# Nanobody variants against a fungal TUDOR domain protein

The target was the hypervirulence associated protein TUDOR domain-containing protein from Mucoromycota.

Target sequence: MPVGKNDIKLGDRVEYHPIGGAPQLSTGVVEEILTETRAAGDTGVIVQASEEEPRIVIKNDNTGKASAYKLTNIEKKL

Starting nanobody, numbered sequentially like the target: QVQLVESGGGLVQVGGSLRLSCVVSGSSLAYYDIGWYRQAPGKRREMVADIGWYGRAEYAGSVKGRFTISRDNAKKTSYLQMNNVKPEDTGVYYCRLESYENYWGQGTQVTVSS

The predicted pose of the binder on its target:
Amino acid sequence: MPVGKNDIKLGDRVEYHPIGGAPQLSTGVVEEILTETRAAGDTGVIVQASEEEPRIVIKNDNTGKASAYKLTNIEKKL
Amino acid sequence: QVQLVESGGGLVQVGGSLRLSCVVSGSSLAYYDIGWYRQAPGKRREMVADIGWYGRAEYAGSVKGRFTISRDNAKKTSYLQMNNVKPEDTGVYYCRLESYENYWGQGTQVTVSS
């Protein structure tokens, strides 16, 4: 189940679903919290974000890649 | 192997409409969030619309009210309905499956003419 927008802070370690509807979990570190539209993650694509619908950049522990995710991708804080 | 193929691009007049399709092969669509992105020359690729695996849509402010994203999991297809198009909508449109790999299509060109 997704965590709330106020539960996540920079530097938090999280367990999350890289593929939102799949059961597979991975872990990573929160590197950015986007509350406005801007470039994000290793790809540098412009990602839509707002205070109400933030995007969370997570650096994956195994791959080292950072990508922006929805709060609904996050299972829990570690 | 997962492949995404966009189609439906072309020339469209300002104020007109165009429907883009993204057909996915090599995987079930049902697990993925699907995004549509666009890139104009000299600019970064930017999110246009996203539709979650459970069906909730989100839009960039510049297209809200004009574009509609949808998905048909049985056909492994996402659609982007573009209405009331503007010159700034010109660009290459890509679909994306959110994953570790972040699968992308090859893109389809949309050109808005006055």

All structures and binding changes here were computational predictions, not laboratory measurements.

## D33->G + I51->L + E58->D + N102->R

Predicted affinity fell sharply with these four edits. In the starting nanobody, D33 (CDR1) and E58 (CDR2) formed salt bridges with target K70 and R55, while I51 and N102 only grazed the target. Glycine removed one acid and aspartate shortened the other, which may have weakened the charge pairing, but the variant could not be placed reliably.

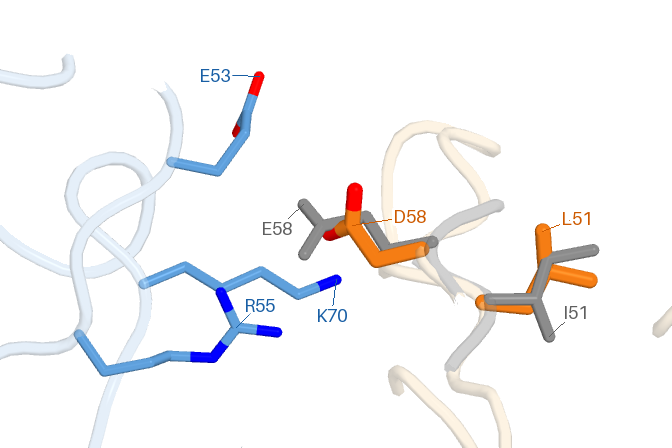
E58->D and I51->L overlaid on the earlier pose near target E53, R55 and K70, with old side chains gray, new ones orange and target residues blue. Here and below, any dashes link polar atoms that lie close in one sampled model; the description keeps to bonds found in a majority of the models.

## E98->V + Y100->R

This CDR3 pair left predicted affinity about level. E98 had brushed target P18 and I19, whereas V98 packed against target Y69. R100 kept the tyrosine's contact with target P18 and exchanged S26 for N60. The new contacts brought no net benefit, and the start remained the working design.

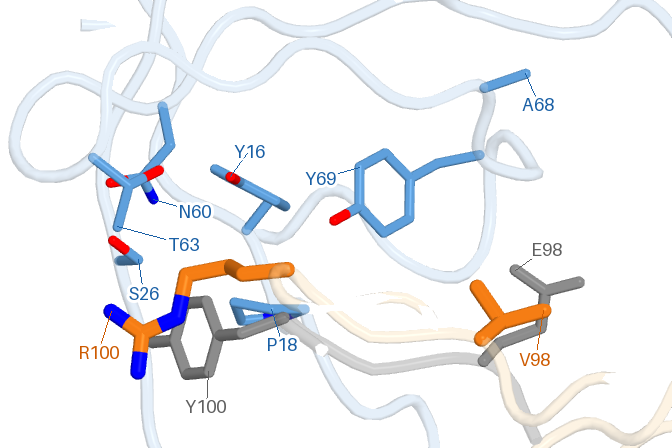
Y100->R and E98->V near target P18, S26, N60 and Y69.

## Y31->Q + Y100->R + E101->Q

Together these were predicted to impair binding severely. Y31 had lain against target G21 and A22, with a backbone hydrogen bond to G21, and E101 had no stable partner. Arginine at 100 had just been tolerated alongside valine at 98. With no dependable model of this complex, the contacts did not explain the loss.

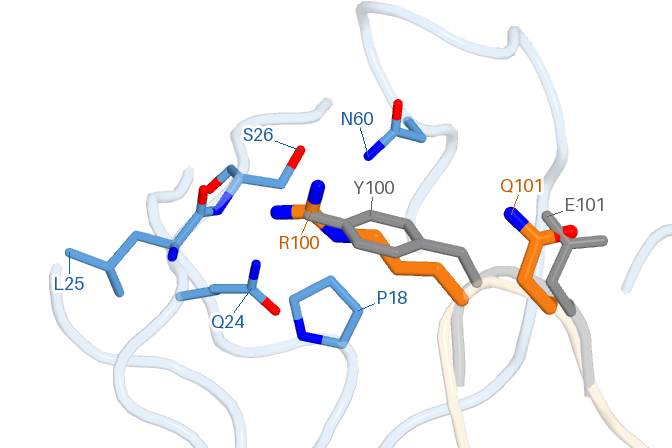
Y100->R and E101->Q overlaid on the earlier pose near target P18, S26 and N60.

## G52->Q + E58->N + E98->F + Y100->I

Predicted affinity dropped steeply, and the binding mode became uncertain. Asparagine could not keep the salt bridge from E58 to target R55, and glutamine added bulk beside target K70. The CDR3 edits also reshaped the surface facing target P18, so several causes were possible.

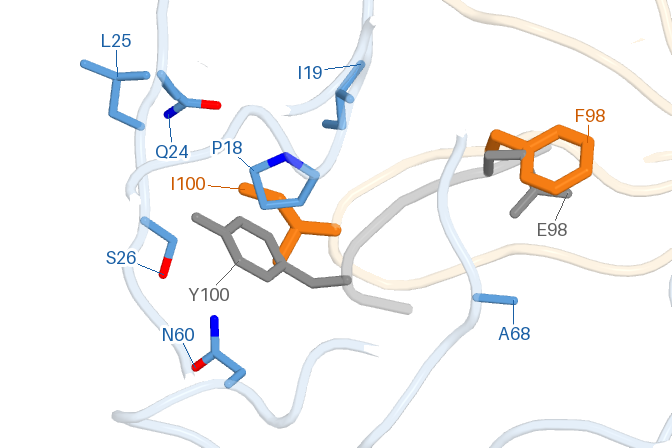
Y100->I and E98->F overlaid on the earlier pose near target P18, I19 and S26.

## I51->V + Y59->F + S99->T + N102->Y

This variant was also predicted to bind far more weakly. S99 had rested against target I19, and the other three residues only skimmed K70, Q48 and S67 on the target. Threonine's extra methyl or tyrosine's ring might have crowded CDR3, but no trustworthy pose emerged to check this.

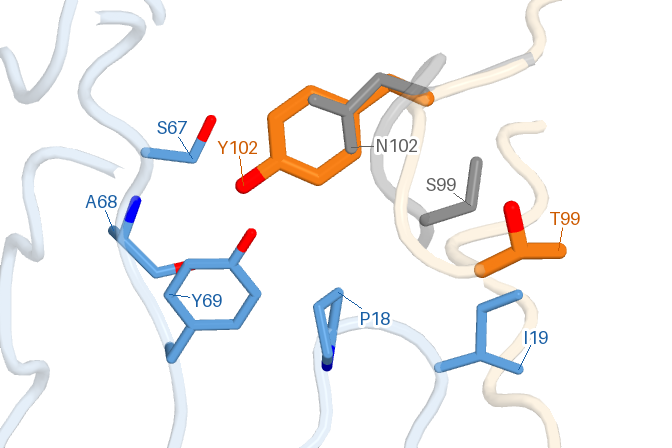
S99->T and N102->Y overlaid on the earlier pose near target I19, S67 and Y69.

## G52->A + Y100->W

Predicted binding was essentially unchanged. A52 stayed at the margin of target K70, as the glycine had, and W100 kept the packing against target P18 without that against S26. The larger ring offered no evident advantage, and neither edit was kept.

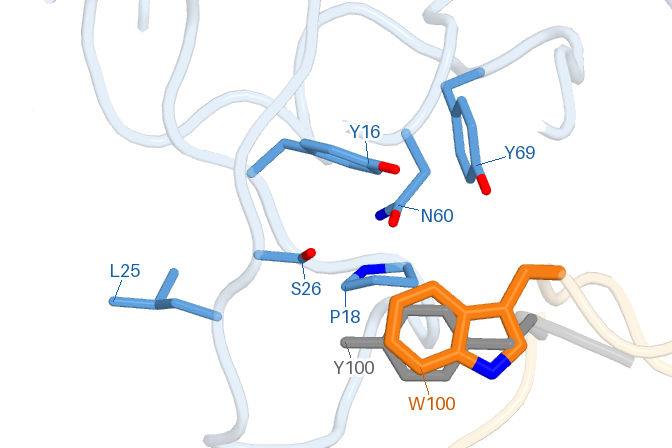
Y100->W near target P18, S26 and N60.

## L29->F + Y31->Q + Y54->R + Y100->R

Predicted affinity rose, and this variant became the working design. Q31 preserved the backbone bond to target G21 and the packing against G21 and A22, and also reached I19. R100 lay against target P18 and hydrogen bonded to S26. Neither F29 nor R54 held a lasting contact.

Long polar side chains can pack through their methylene groups, which may have suited both sites. Yet the same edits at 31 and 100 had accompanied a large predicted loss alongside E101->Q, so the credit belonged to the combination.

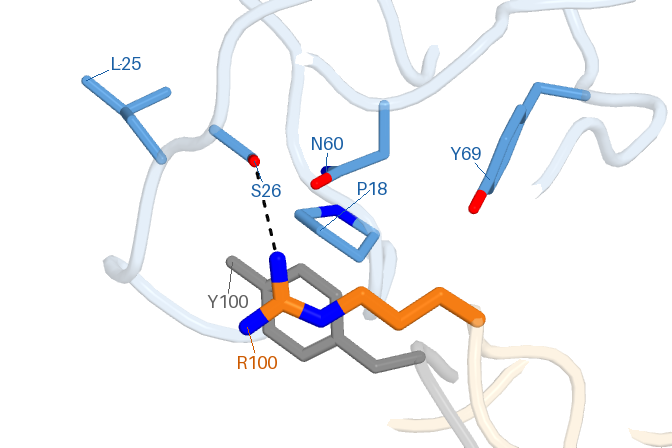
Y100->R near target P18, S26 and N60.

## R96->L + E98->V

These CDR3 edits were predicted to improve binding, and both entered the working design. V98 packed against target Y69, while position 96 had no persistent contact before or after. Binder S99 gained backbone hydrogen bonds to target S67 and Y69. R100 gained packing against target T63 but lost its bond to S26, and framework W104 lost contact with target V45.

Replacing two charges with hydrophobic side chains may have settled the loop against the target's strand. Valine had brought no gain in the earlier pair, so its value probably depended on its surroundings.

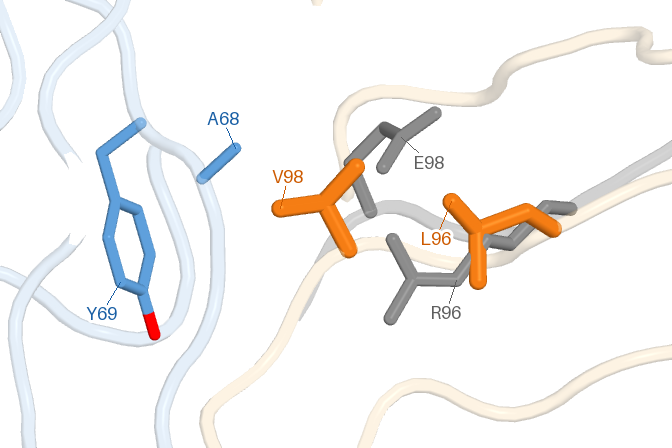
E98->V and R96->L near target A68 and Y69.

## Y59->F + V98->A + S99->K

A large fall in predicted affinity followed, leaving the nanobody without a well-defined position. Alanine offered less surface to target Y69 than valine, and lysine put a long, charged side chain where S99 made its backbone bonds. Either could have unsettled CDR3, though the Y59 edit near target Q48 could not be excluded.

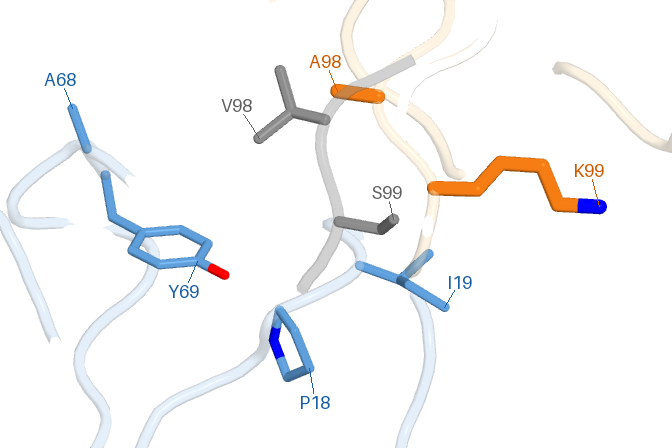
S99->K and V98->A near target P18, I19 and Y69.

## Q31->Y + R100->Y + N102->S

Predicted affinity held roughly steady. Y31 reproduced the glutamine's contacts with target G21 and A22. Y100 kept the packing against target P18 and N60, and traded contacts with T63 and Y69 for hydrogen bonds to Q24 and S67. S102 lost the asparagine's bond to target S67. These exchanges may have balanced out, and the working design stayed as it was.

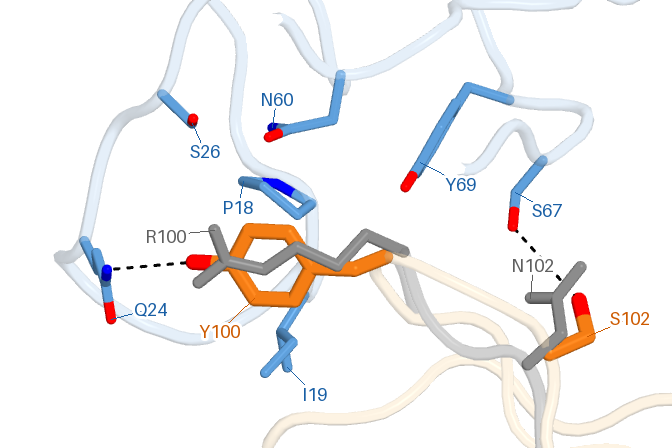
R100->Y and N102->S near target P18, Q24, N60 and S67.

## Q31->L + Y32->G + N102->S

The three edits were predicted to impair binding greatly, and no reliable complex was obtained. Glycine removed the ring that had covered target I19 and probably made CDR1 more flexible. Since serine at 102 had just been tolerated, the two CDR1 edits were the likelier cause.

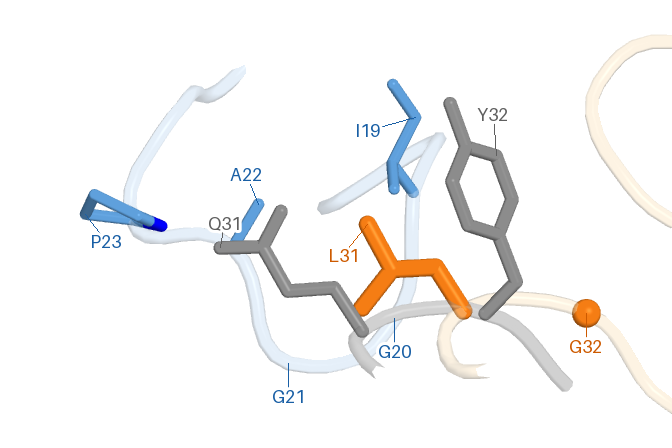
Q31->L and Y32->G near target I19, G21 and A22.

## D50->N + W53->D + Y59->N + E101->T

Predicted affinity plunged. In the working design, D50 and E101 formed salt bridges with target K70 and K65, and W53 covered target G20 and G21 while hydrogen bonding to the G20 backbone. Glycines leave backbone exposed for a flat ring to cover, which aspartate cannot do. The pose was too uncertain to apportion the loss.

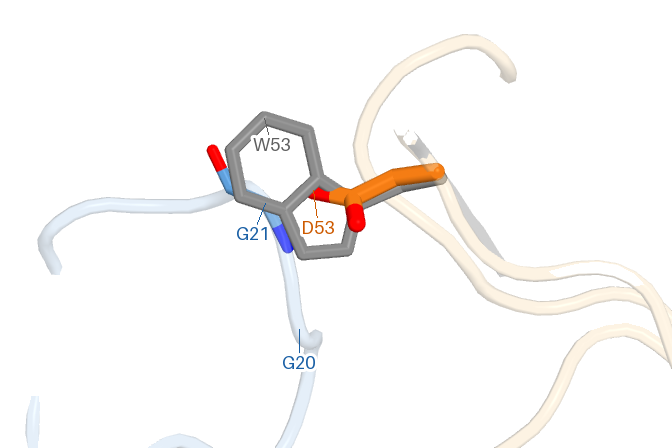
W53->D overlaid on the earlier pose near target G20 and G21.

## Q31->I + W53->T + E101->D

Here too, predicted affinity fell a long way, with no clear placement on the target. Both residues that had covered target G21 became beta-branched, and the acid paired with target K65 was shortened. Reduced coverage of the glycine loop was a plausible but unconfirmed cause.

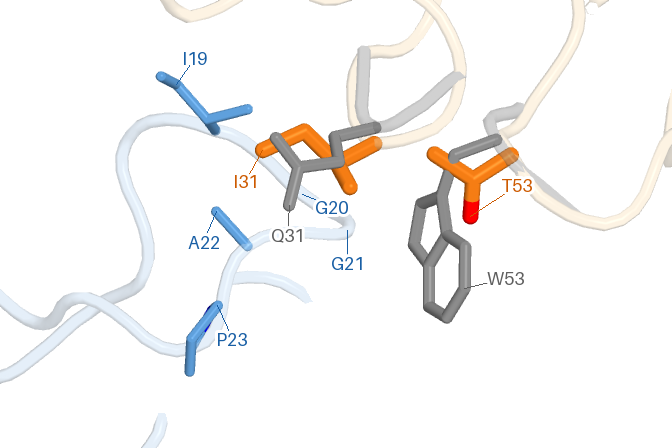
Q31->I and W53->T overlaid on the earlier pose near target G20, G21 and A22.

## Q31->F + W53->T + R100->Q

This set was predicted to impair binding. F31 retained the contacts with target G21 and A22, and Q100 kept those with P18, N60 and Y69, losing only T63. T53 hardly reached target G21 and lost both the packing and the hydrogen bond at G20. That pointed to the missing tryptophan as the main cost, though the edit was not isolated.

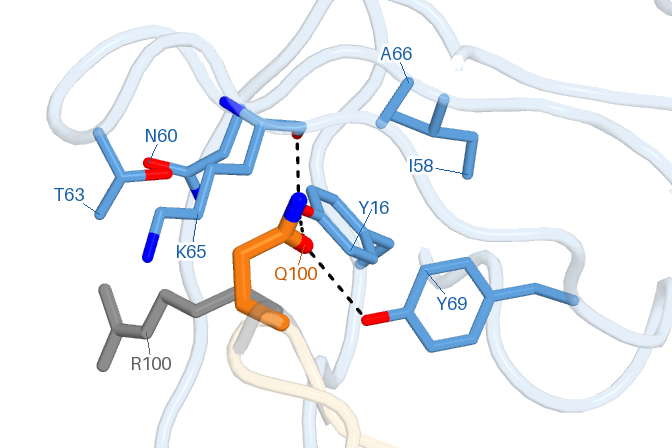
R100->Q near target N60, T63 and Y69.

## Y32->L + R56->P + S99->T + N102->R

Predicted binding deteriorated sharply, and the model settled on no convincing arrangement. Proline removed the salt bridge from R56 to target E53 and constrained the CDR2 backbone. The other edits altered residues that had touched target I19, S67 and Y69, spreading possible damage across all three loops.

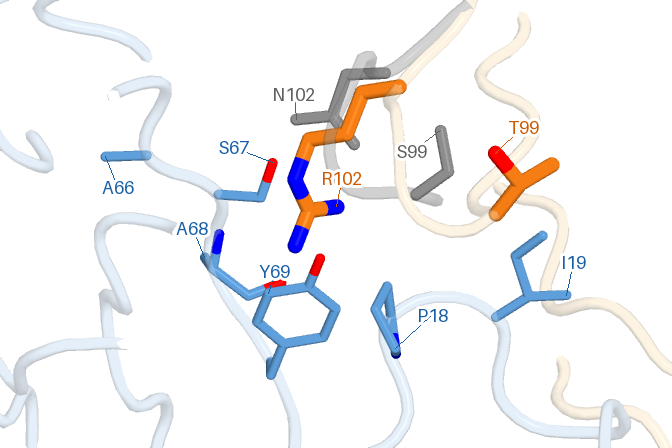
N102->R and S99->T overlaid on the earlier pose near target S67, A68 and Y69.

## Q31->F + E58->S + S99->M

Predicted affinity was much lower, and the resulting pose was unreliable. Phenylalanine at 31 had previously kept its contacts, which directed suspicion to the other edits. Serine gave up the salt bridge to target R55, and methionine added bulk where the CDR3 backbone met target S67 and Y69.

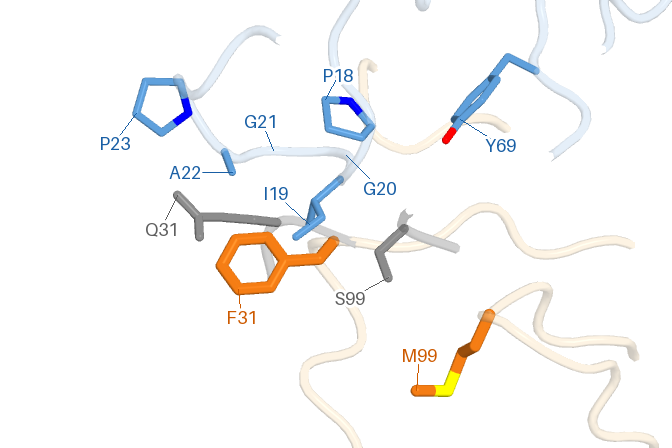
Q31->F and S99->M near target G21, A22 and Y69.

## D50->S + G52->A + E58->P

These CDR2 edits were predicted to weaken binding drastically. They removed the acids paired with target K70 and R55, and proline may also have distorted the backbone. Alanine at 52 had been tolerated earlier, making the other two likelier causes, but no credible complex was available to confirm it.

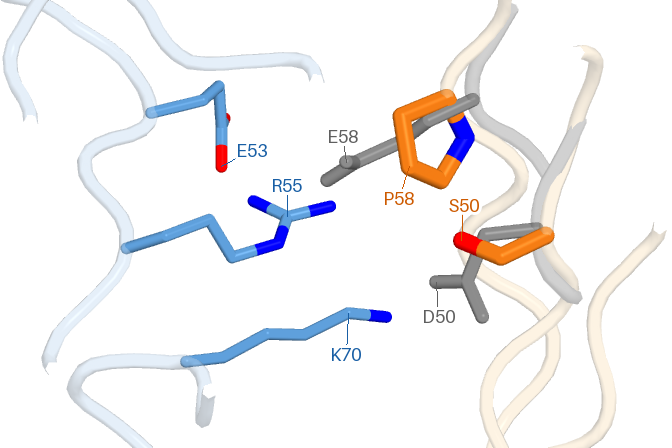
E58->P and D50->S overlaid on the earlier pose near target E53, R55 and K70.

## Y32->H + G52->S + E101->Q

Predicted affinity rose, and all three edits were kept. H32 still packed against target I19, S52 remained at the edge of K70, and Q101 lay against K65 without the former salt bridge. Binder Q31 gained a hydrogen bond to the backbone of target G21, and R100 gained a backbone bond to target T63.

The salt bridge from D33 to target K70 disappeared, as did the S99 bond to target S67 and the R100 packing against target N60. This mixed exchange did not clearly explain the gain.

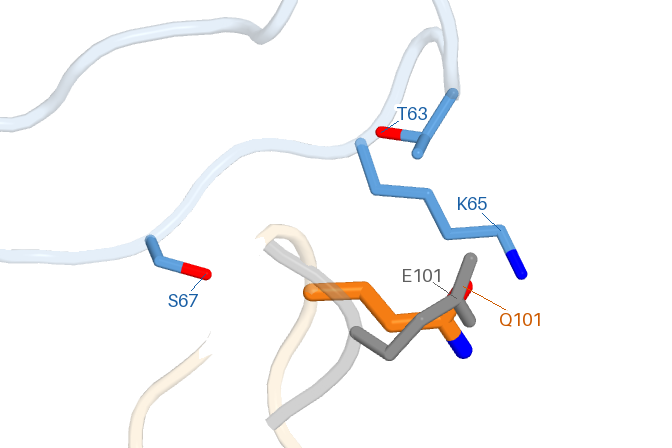
E101->Q near target T63, K65 and S67.

## The final design

The last variant was the best overall, with a confidently modelled interface and predicted affinity far above the start. It carried L29->F + Y31->Q + Y32->H + G52->S + Y54->R + R96->L + E98->V + Y100->R + E101->Q.

Final sequence: QVQLVESGGGLVQVGGSLRLSCVVSGSSFAQHDIGWYRQAPGKRREMVADISWRGRAEYAGSVKGRFTISRDNAKKTSYLQMNNVKPEDTGVYYCLLVSRQNYWGQGTQVTVSS

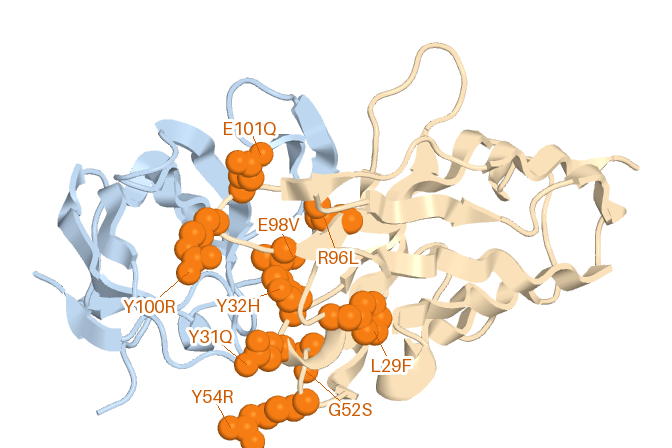
The final complex, with the target pale blue, the binder pale orange and side chains that differ from the start as orange spheres.

## What the predictions favor

Because edits always came in groups, these preferences were inferences. At target I19 to A22, the predictions favored the broad ring of binder W53, a ring at 32, and glutamine or tyrosine at 31. Near target E53 and R55, they favored keeping binder R56, D50 and E58, with both acids pairing with R55 in the final model. Position 52 accepted small residues.

In CDR3, the favored arrangement had leucine at 96, valine at 98 against target Y69, and serine at 99 bonding to it through the backbone. Position 100 accepted several large side chains against target P18, and 101 did not need a charge to lie against K65. The nanobody's framework residues Y37 and R44 to M47 held the target strand around V45 and I46 through packing and backbone bonds, but were never varied.

The predictions argued against shrinking W53, placing glycine at 32, enlarging S99 or replacing the CDR2 charges at 50, 56 and 58, since every variant containing such an edit lost predicted affinity.